The target is a MerR family transcriptional regulator from Actinomycetes.

Target sequence: MPDKVSTPGERSPWEDRSIPFYTIGQVSELLGLTPAALRRMEAEDVVAPERSEGGQRRYSRDEVELLRQAKELADEGITLPGVRKVLELRRQVDRLEDEIAMLREEQSETDT

Starting nanobody binder, numbered sequentially along the chain: QVQLQESGGGLVQAGGSLRLSCAASERSLSRYDVGWFRQAPGREREFLAQIFWSGTYTYYAESVKDRTTISRDNAKNTVYLEMNNLNADDTGIYFCAAQGVVLRLEGDSDDYWGQGTQVTVSS

The two are predicted to dock like this:
């Protein structure tokens, strides 16, 4: 049966890709990774999914995307420790790009 | 790409119920998360409910969770929204939307929106 879930006073899961939703079985089916492979990726800190109240892993949309990227890198022959480093660097780039966008918006308001 | 069409809107009496349908064509909704939204005149669009592509997990906005149900019928390629105990604040245009779960490199995971269906709650 579907469970009703809500988060008072916060953005919806539609708007916030960090909210956990997917079970390990759903991620396995979506990405074509075995649950064992997903657990290995967790053990290597590629992702750190939250646990539901029942103790089951729940993955966010962002974590599913990270796992998709991890699979792609691993298929290229990169070890999981290497995969983790690449993904960490990609996250850093994303943060810097966001910061640049914010600074450009602030500069535009100042130039008025 | 998936095309969405809402139906089931119209005039509803206060205290009554609505049942909206979001029928999809071009692609199966079985690979999309589907959400329902509404927009009252002069206000921002409001999230109401979401159902996972698997159909086994749902999420509701707190303001409506006690009177709202989202469901999916994959055989009919349709997602439904039921809402009970309507009041004037529920008046607005109701939209369904679909999101692909896994993003592809180029444009393949755009949000897809229906045209909307008007719901008007009278006293």

All structures and binding outcomes here are computed predictions, not measurements.

## Variant 1

Problem: In the binder's CDR2, Phe52 rests on target Phe21 and Tyr22, while Tyr59 lies along the target's Val5–Thr7, Ser12, Pro13 and Phe21. Should we expect Phe52Asp/Tyr59Leu to leave binding intact, or change it?

Solution: Change it, for the worse, the model predicts. No reliable pose emerges. Placing charge beside aromatic rings and removing Tyr59's broad surface could each be costly.

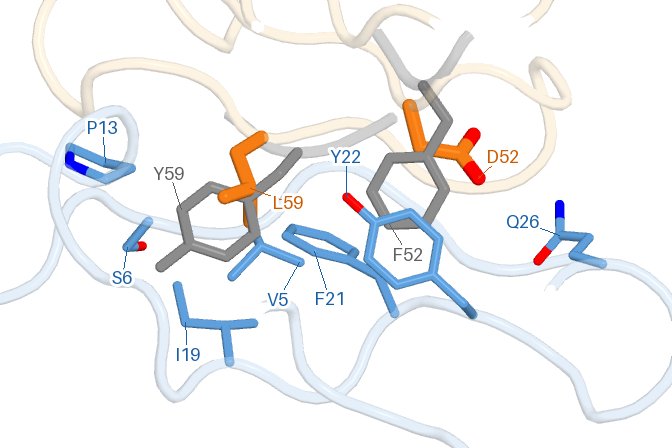
Phe52Asp/Tyr59Leu near target Pro13, Phe21 and Tyr22, with old side chains gray, new ones orange and target residues blue. Here and below, any dashes link polar atoms that lie close in one sampled model; the description keeps to bonds found in a majority of the models.

## Variant 2

Problem: The binder keeps Phe52 against target Phe21 and Tyr22, and its CDR3 Leu103 touches target Arg17. How would you describe the impact of Phe52Lys/Leu103Val on binding?

Solution: Negative, most likely, with the placement again uncertain. Either charge at position 52 may suit this aromatic patch poorly, though the shorter valine could contribute.

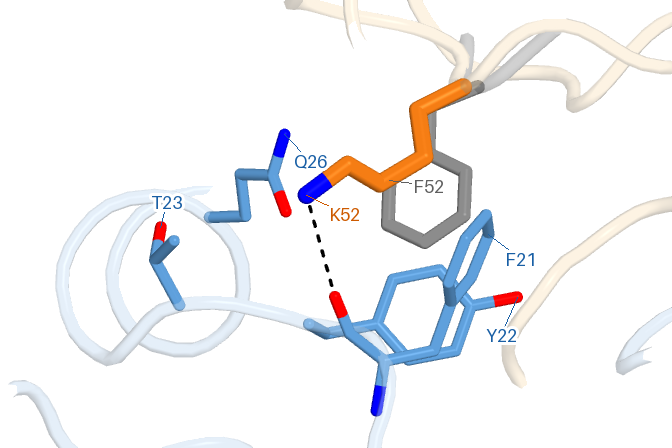
Phe52Lys beside target Phe21, Tyr22 and Gln26.

## Variant 3

Problem: Binder Gln50 sits against target Trp14, and binder Tyr59 covers neighboring Ser12 and Pro13. What is the expected binding outcome of Gln50Arg/Tyr59Asn?

Solution: Probably diminished binding, without a trustworthy pose. Arginine may crowd the tryptophan, and asparagine offers much less surface than tyrosine.

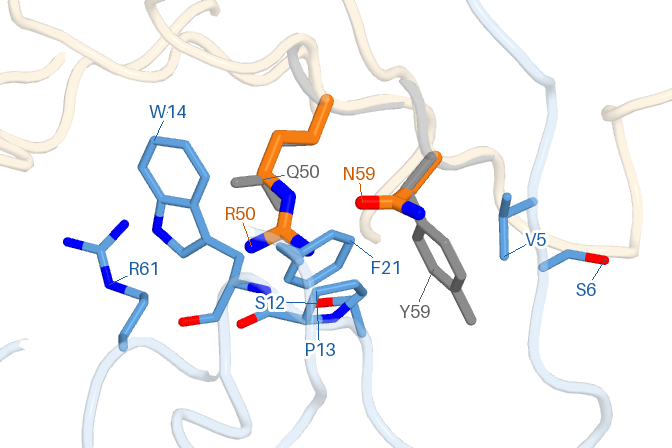
Gln50Arg/Tyr59Asn laid onto the parent's pose, near target Pro13, Trp14 and Phe21.

## Variant 4

Problem: Binder Tyr57 and Tyr59 both touch target Phe21, and Tyr59 hydrogen-bonds to target Thr7. Does Tyr57Trp/Tyr59Trp strengthen predicted binding?

Solution: No, it stays about the same, so the parent sequence stands. Trp57 keeps target Phe21 and reaches Met1. Trp59 retains most of the old packing but loses Phe21 and the hydrogen bonds to Thr7. A large ring seems an adequate substitute at 59.

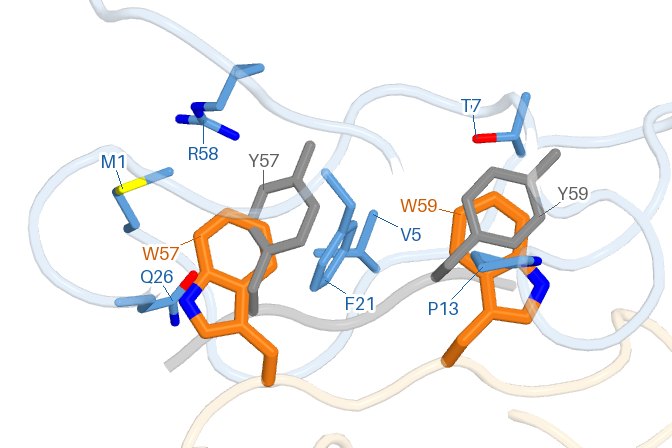
Tyr57Trp/Tyr59Trp near target Met1, Thr7, Pro13 and Phe21.

## Variant 5

Problem: Binder Phe52 and Tyr57 both lean on target Phe21, with Phe52 also meeting Tyr22. Should we expect Phe52Ser/Tyr57Gln to leave binding intact, or change it?

Solution: Change it, greatly for the better, according to the prediction. This becomes the parent sequence. Ser52 hydrogen-bonds to target Gln26, while Gln57 contacts target Phe21 and Thr23 and bonds to Phe21's backbone. Binder Asp33 gains packing against target Tyr22, and binder Gln50 against Pro13 and Phe21. Slimmer, neutral side chains may let the surfaces settle together, although neither mutation can be credited alone.

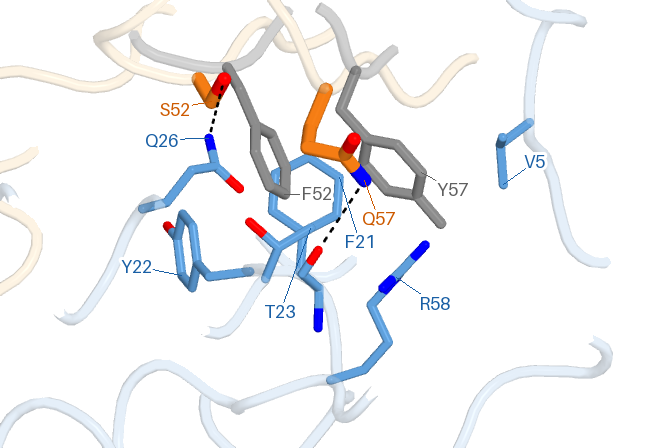
Phe52Ser/Tyr57Gln beside target Phe21, Tyr22, Thr23 and Gln26.

## Variant 6

Problem: In CDR2, binder Trp53 spans target Tyr22, Gln26 and Leu30, whereas CDR3 Glu106 has no lasting contact. How would you describe the impact of Trp53Pro/Glu106Pro on binding?

Solution: Positive, most likely, and both prolines are carried forward. Pro53 touches only target Tyr22, and Pro106 makes no steady contact. Binder Arg31 gains target Leu30, and binder Asp33 gains Trp14, while Gln57 loses its backbone bond. Proline restricts the backbone, so stiffer loops may help, as may reduced bulk at 53.

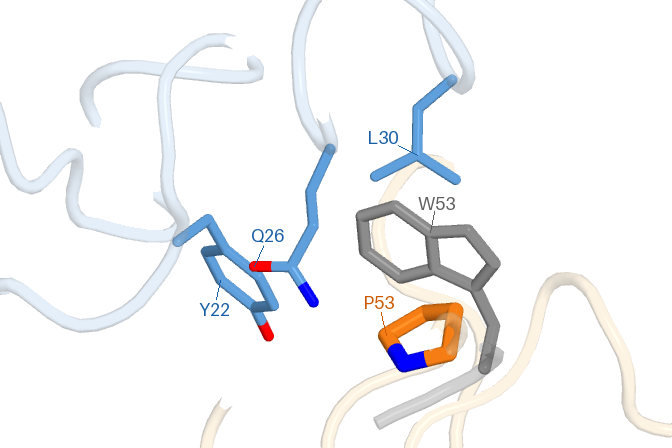
Trp53Pro near target Tyr22, Gln26 and Leu30.

## Variant 7

Problem: Binder Gln57 touches target Phe21 and Thr23. In CDR3, Gln99 rests on target Trp14 and hydrogen-bonds to Arg61. What is the expected binding outcome of Gln57Tyr/Gln99Asn?

Solution: Probably sharply diminished binding, with no dependable pose. The restored tyrosine may fit the remodeled CDR2 poorly, and asparagine may be too short to bridge target Trp14 and Arg61.

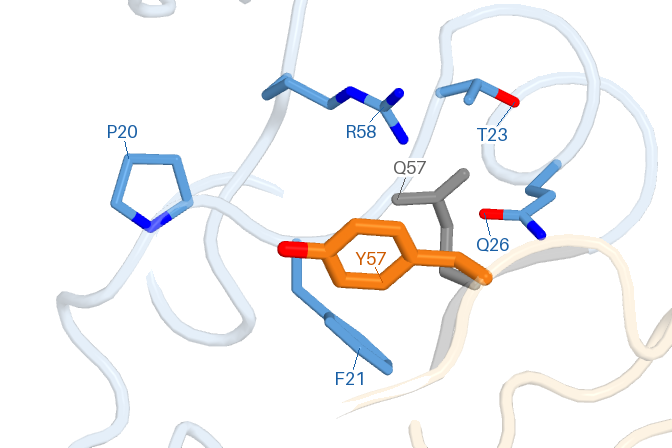
Gln57Tyr beside target Phe21, Thr23 and Arg58.

## Variant 8

Problem: Binder Tyr59 now covers target Ser12 and Pro13, and Ala97, at the base of CDR3, touches target Trp14. Does Tyr59Ser/Ala97Asp strengthen predicted binding?

Solution: No, it gets much weaker, and the model cannot place the binder confidently. Serine removes the ring, while aspartate would probably bury a charge against the tryptophan. Either could explain the loss.

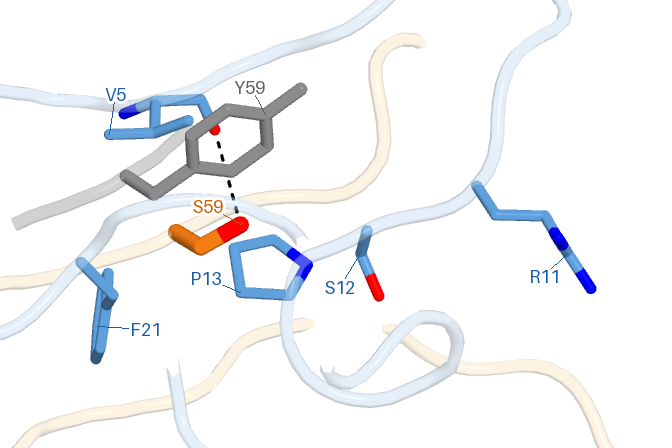
Tyr59Ser near target Ser12, Pro13 and Phe21.

## Variant 9

Problem: In CDR1, binder Arg31 lies against target Leu30 and bonds to its backbone. Binder Gln99 links target Trp14 and Arg61. Should we expect Arg31Leu/Gln99Arg to leave binding intact, or change it?

Solution: Leave it intact, by the prediction, and the parent sequence is retained. The new leucine only grazes target Leu30. Arg99 contacts target Trp14 and Arg61 and bonds to Trp14's backbone, which may offset bringing two positive charges together.

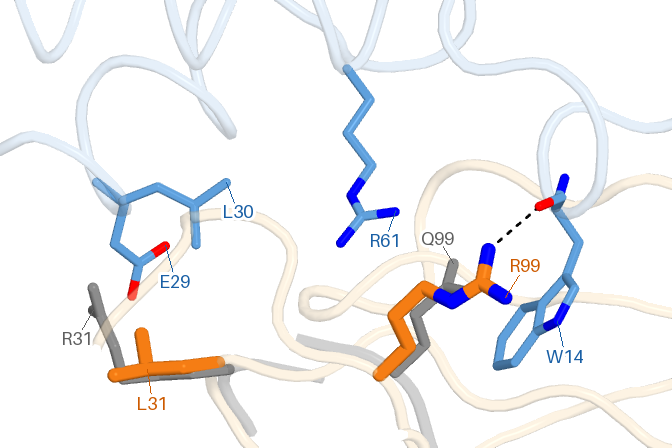
Arg31Leu/Gln99Arg near target Trp14, Leu30 and Arg61.

## Variant 10

Problem: Binder Gln50 contacts target Pro13, Trp14 and Phe21, bonding to Trp14's backbone, and CDR2 Thr56 bonds to target Gln26. In CDR3, Leu103 now lacks a steady partner and Asp111 brushes target Trp14. How would you describe the impact of Gln50Met/Thr56Asp/Leu103Ile/Asp111Glu on binding?

Solution: Positive, most likely, and all four enter the parent sequence. Met50 keeps the same neighbors without the hydrogen bond, Ile103 reaches target Arg17, and Glu111 settles against Trp14. Asp56 has no stable contact, but binder Gln57 gains a bond to target Arg58. Flexible, nonpolar methionine plausibly suits the ring-lined patch, though its share is unknown.

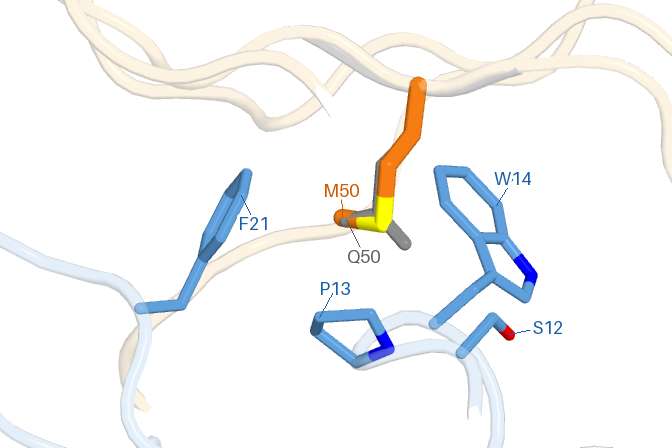
Gln50Met among target Pro13, Trp14 and Phe21.

## Variant 11

Problem: Binder Arg31 holds target Leu30, Met50 meets Pro13, Trp14 and Phe21, Gln57 touches Phe21, Thr23 and Arg58, and Gln99 bridges Trp14 and Arg61. What is the expected binding outcome of Arg31Glu/Met50Gln/Gln57Tyr/Gln99Arg?

Solution: Probably greatly diminished binding. Glu31 scarcely reaches target Leu30, and Tyr57 loses Thr23 and the bond to Arg58. Gln50 regains its backbone bond, Arg99 sits near the positive target Arg61, and binder Glu111 leaves Trp14. Tyrosine at 57 is a suspect, having featured in another large drop, but several costs may combine.

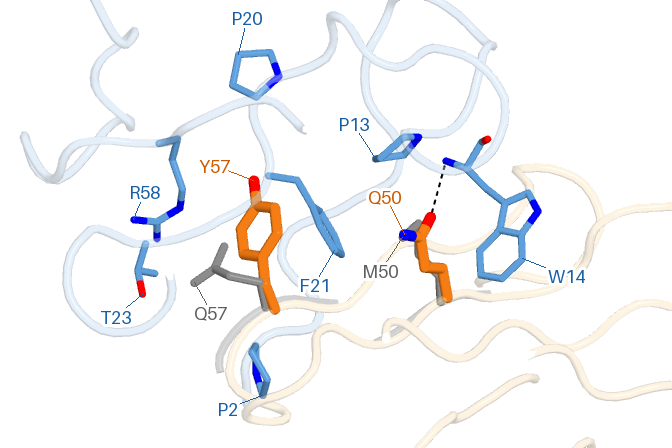
Met50Gln/Gln57Tyr near target Trp14, Phe21, Thr23 and Arg58.

## Variant 12

Problem: Binder Arg31 bonds to the backbone of target Leu30, while CDR3 Asp108 has no regular partner. Does Arg31Glu/Asp108Glu strengthen predicted binding?

Solution: No, it stays about the same, and neither mutation is kept. Glu31 just skims target Leu30, and Glu108 remains unengaged. Binder Thr69 gains a bond to target Lys4 as Gln57 loses its bond to Arg58. Arg31's contact appears dispensable, so Arg31Glu alone probably does not explain the previous drop.

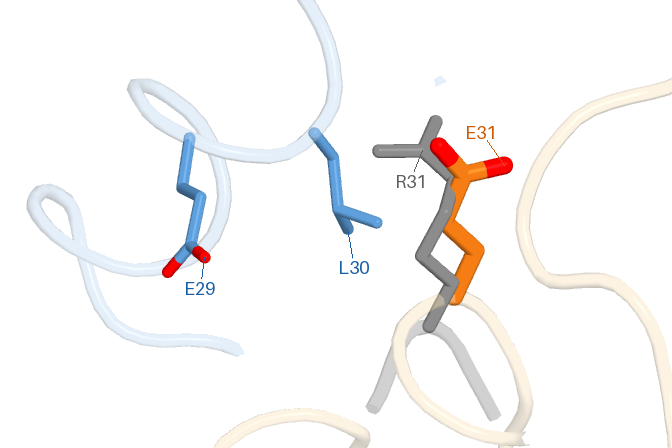
Arg31Glu beside target Glu29 and Leu30.

## Variant 13

Problem: CDR1 Asp33 touches target Trp14 and hydrogen-bonds to Tyr22. CDR3 Val101 nestles among target Tyr22, Leu30 and Val64. Should we expect Asp33Ile/Val101Pro to leave binding intact, or change it?

Solution: Change it, much for the worse, in the prediction, leaving the parent sequence in place. The binder shifts. Pro101 keeps valine's neighbors, and Ile33 contacts target Trp14, Phe21, Tyr22 and Arg61 but cannot bond to Tyr22. Binder Ser52 and Pro53 lose contacts. Added nonpolar packing apparently cannot make up for the lost polar anchor or an altered CDR3 backbone.

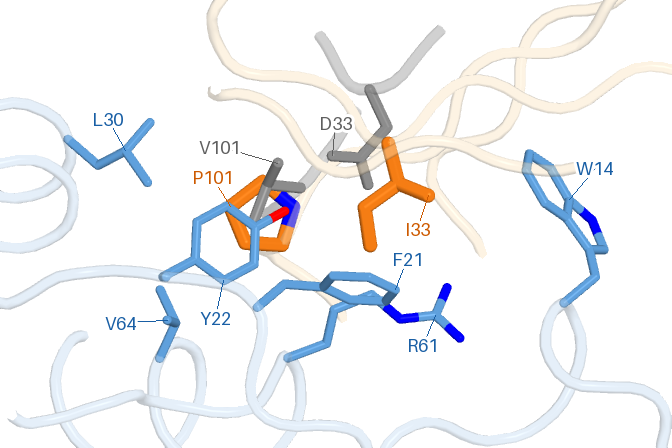
Asp33Ile/Val101Pro near target Trp14, Tyr22, Leu30 and Val64.

## Variant 14

Problem: Binder Arg31 bonds to target Leu30, Asp33 to Tyr22, and CDR2 Ser54 to Gln26, while Met50 lies against target Pro13, Trp14 and Phe21. How would you describe the impact of Arg31Ser/Asp33Leu/Met50Gln/Ser54Thr on binding?

Solution: Strongly negative, most likely. The pose moves, with Ser31 and Thr54 making only glancing contact. Leu33 touches target Trp14 and Phe21 but loses Tyr22, and Gln50 bonds to Trp14's backbone but loses Phe21. Both nonpolar replacements of Asp33 accompany a displaced binder, suggesting that aspartate helps set its position.

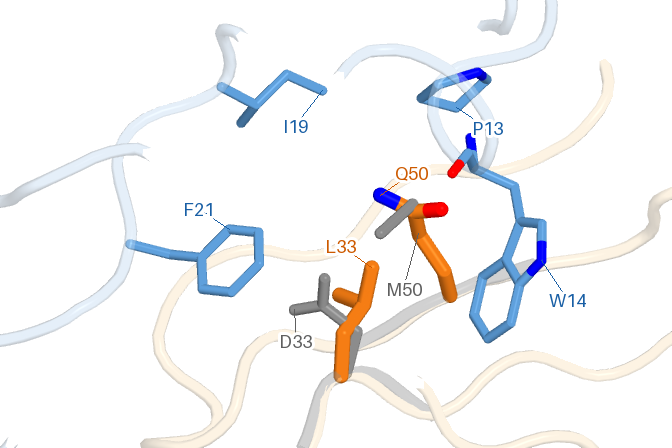
Asp33Leu/Met50Gln near target Pro13, Trp14 and Phe21, with the parent laid onto the new pose.

## Variant 15

Problem: Binder Met50 touches target Pro13, Trp14 and Phe21, Ser52 meets Phe21 and Tyr22, Pro53 meets Tyr22 and Gln26, and Gln99 links Trp14 and Arg61. What is the expected binding outcome of Met50Gln/Ser52Gln/Pro53Trp/Gln99Arg?

Solution: Probably much diminished binding. Gln50 loses target Pro13, Gln52 adds a bond to Gln26, Trp53 trades Tyr22 for Leu30, and Arg99 again approaches Arg61. Binder Gln57 loses target Thr23 and its bond to Arg58. Renewed bulk at 52 and 53 may spoil the close fit despite new hydrogen bonds.

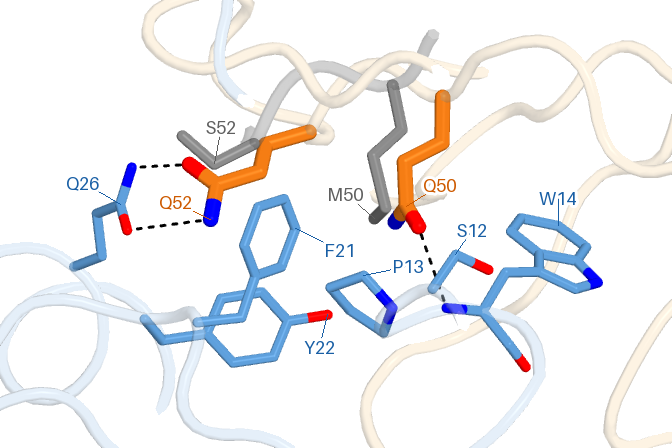
Met50Gln/Ser52Gln near target Trp14, Phe21, Tyr22 and Gln26.

## Variant 16

Problem: Binder Gln99 hydrogen-bonds to target Arg61 and the Trp14 backbone, and binder Val101 touches target Tyr22, Leu30 and Val64. Does Gln99Arg/Val101Pro strengthen predicted binding?

Solution: No, it gets weaker, and both mutations are dropped. Arg99 keeps the backbone bond but faces the like-charged target Arg61. Pro101 loses target Val64, and binder Asp33 loses Trp14. Since Arg99 is tolerated in variant 9, proline is the likelier cause, though the two may interact.

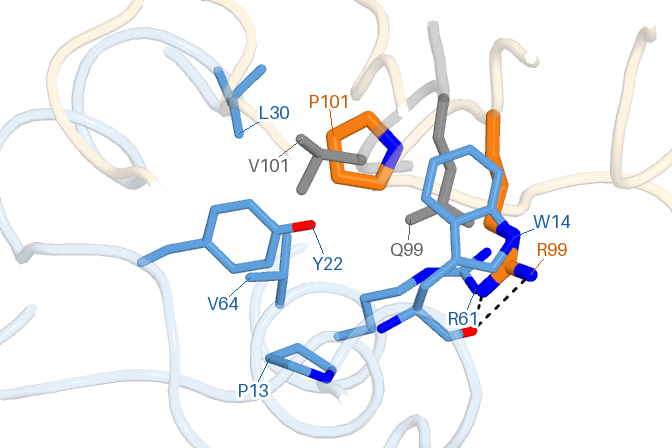
Gln99Arg/Val101Pro near target Trp14, Leu30, Arg61 and Val64.

## What the target favors

Variant 10 is the best design, with a confidently modeled interface and far stronger predicted binding than the start. It carries Gln50Met/Phe52Ser/Trp53Pro/Thr56Asp/Tyr57Gln/Leu103Ile/Glu106Pro/Asp111Glu.

Final sequence: QVQLQESGGGLVQAGGSLRLSCAASERSLSRYDVGWFRQAPGREREFLAMISPSGDQTYYAESVKDRTTISRDNAKNTVYLEMNNLNADDTGIYFCAAQGVVIRLPGDSDEYWGQGTQVTVSS

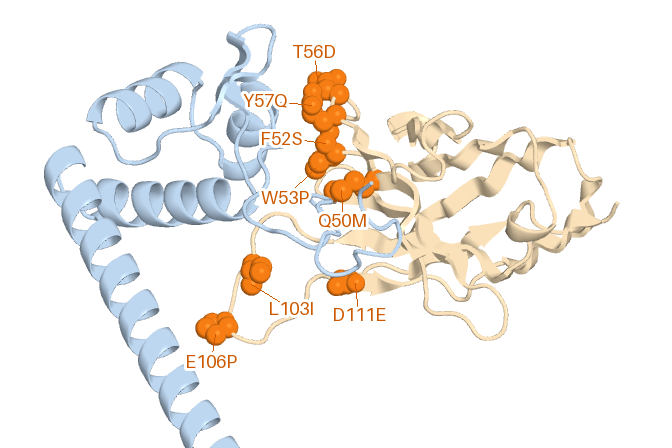
The final complex, with the target pale blue, the binder pale orange and side chains differing from the start as orange spheres.

The predictions favor enclosing the target's Trp14 loop and neighboring Phe21 and Tyr22. Binder Phe37, Phe47, Met50, Ala97, Gln99 and Glu111 surround Trp14, while a large aromatic at 59 covers target Ser12 and Pro13. Across target Phe21 to Gln26, they favor compact Ser52, Pro53 and Ser54, with neutral, polar Gln57 reaching toward Arg58. Binder Asp33 supplies a hydrogen bond to target Tyr22, Gln99 another to Arg61, and nonpolar Val101 meets the helical Leu30 and Val64. Binder position 31 appears more forgiving.

The predictions disfavor charge at binder positions 50, 52 and 97, renewed bulk at 52 and 53, a return to tyrosine at 57, smaller residues at 59, nonpolar replacements at 33, asparagine at 99 and proline at 101. Because every variant combines mutations, each of these preferences remains an inference.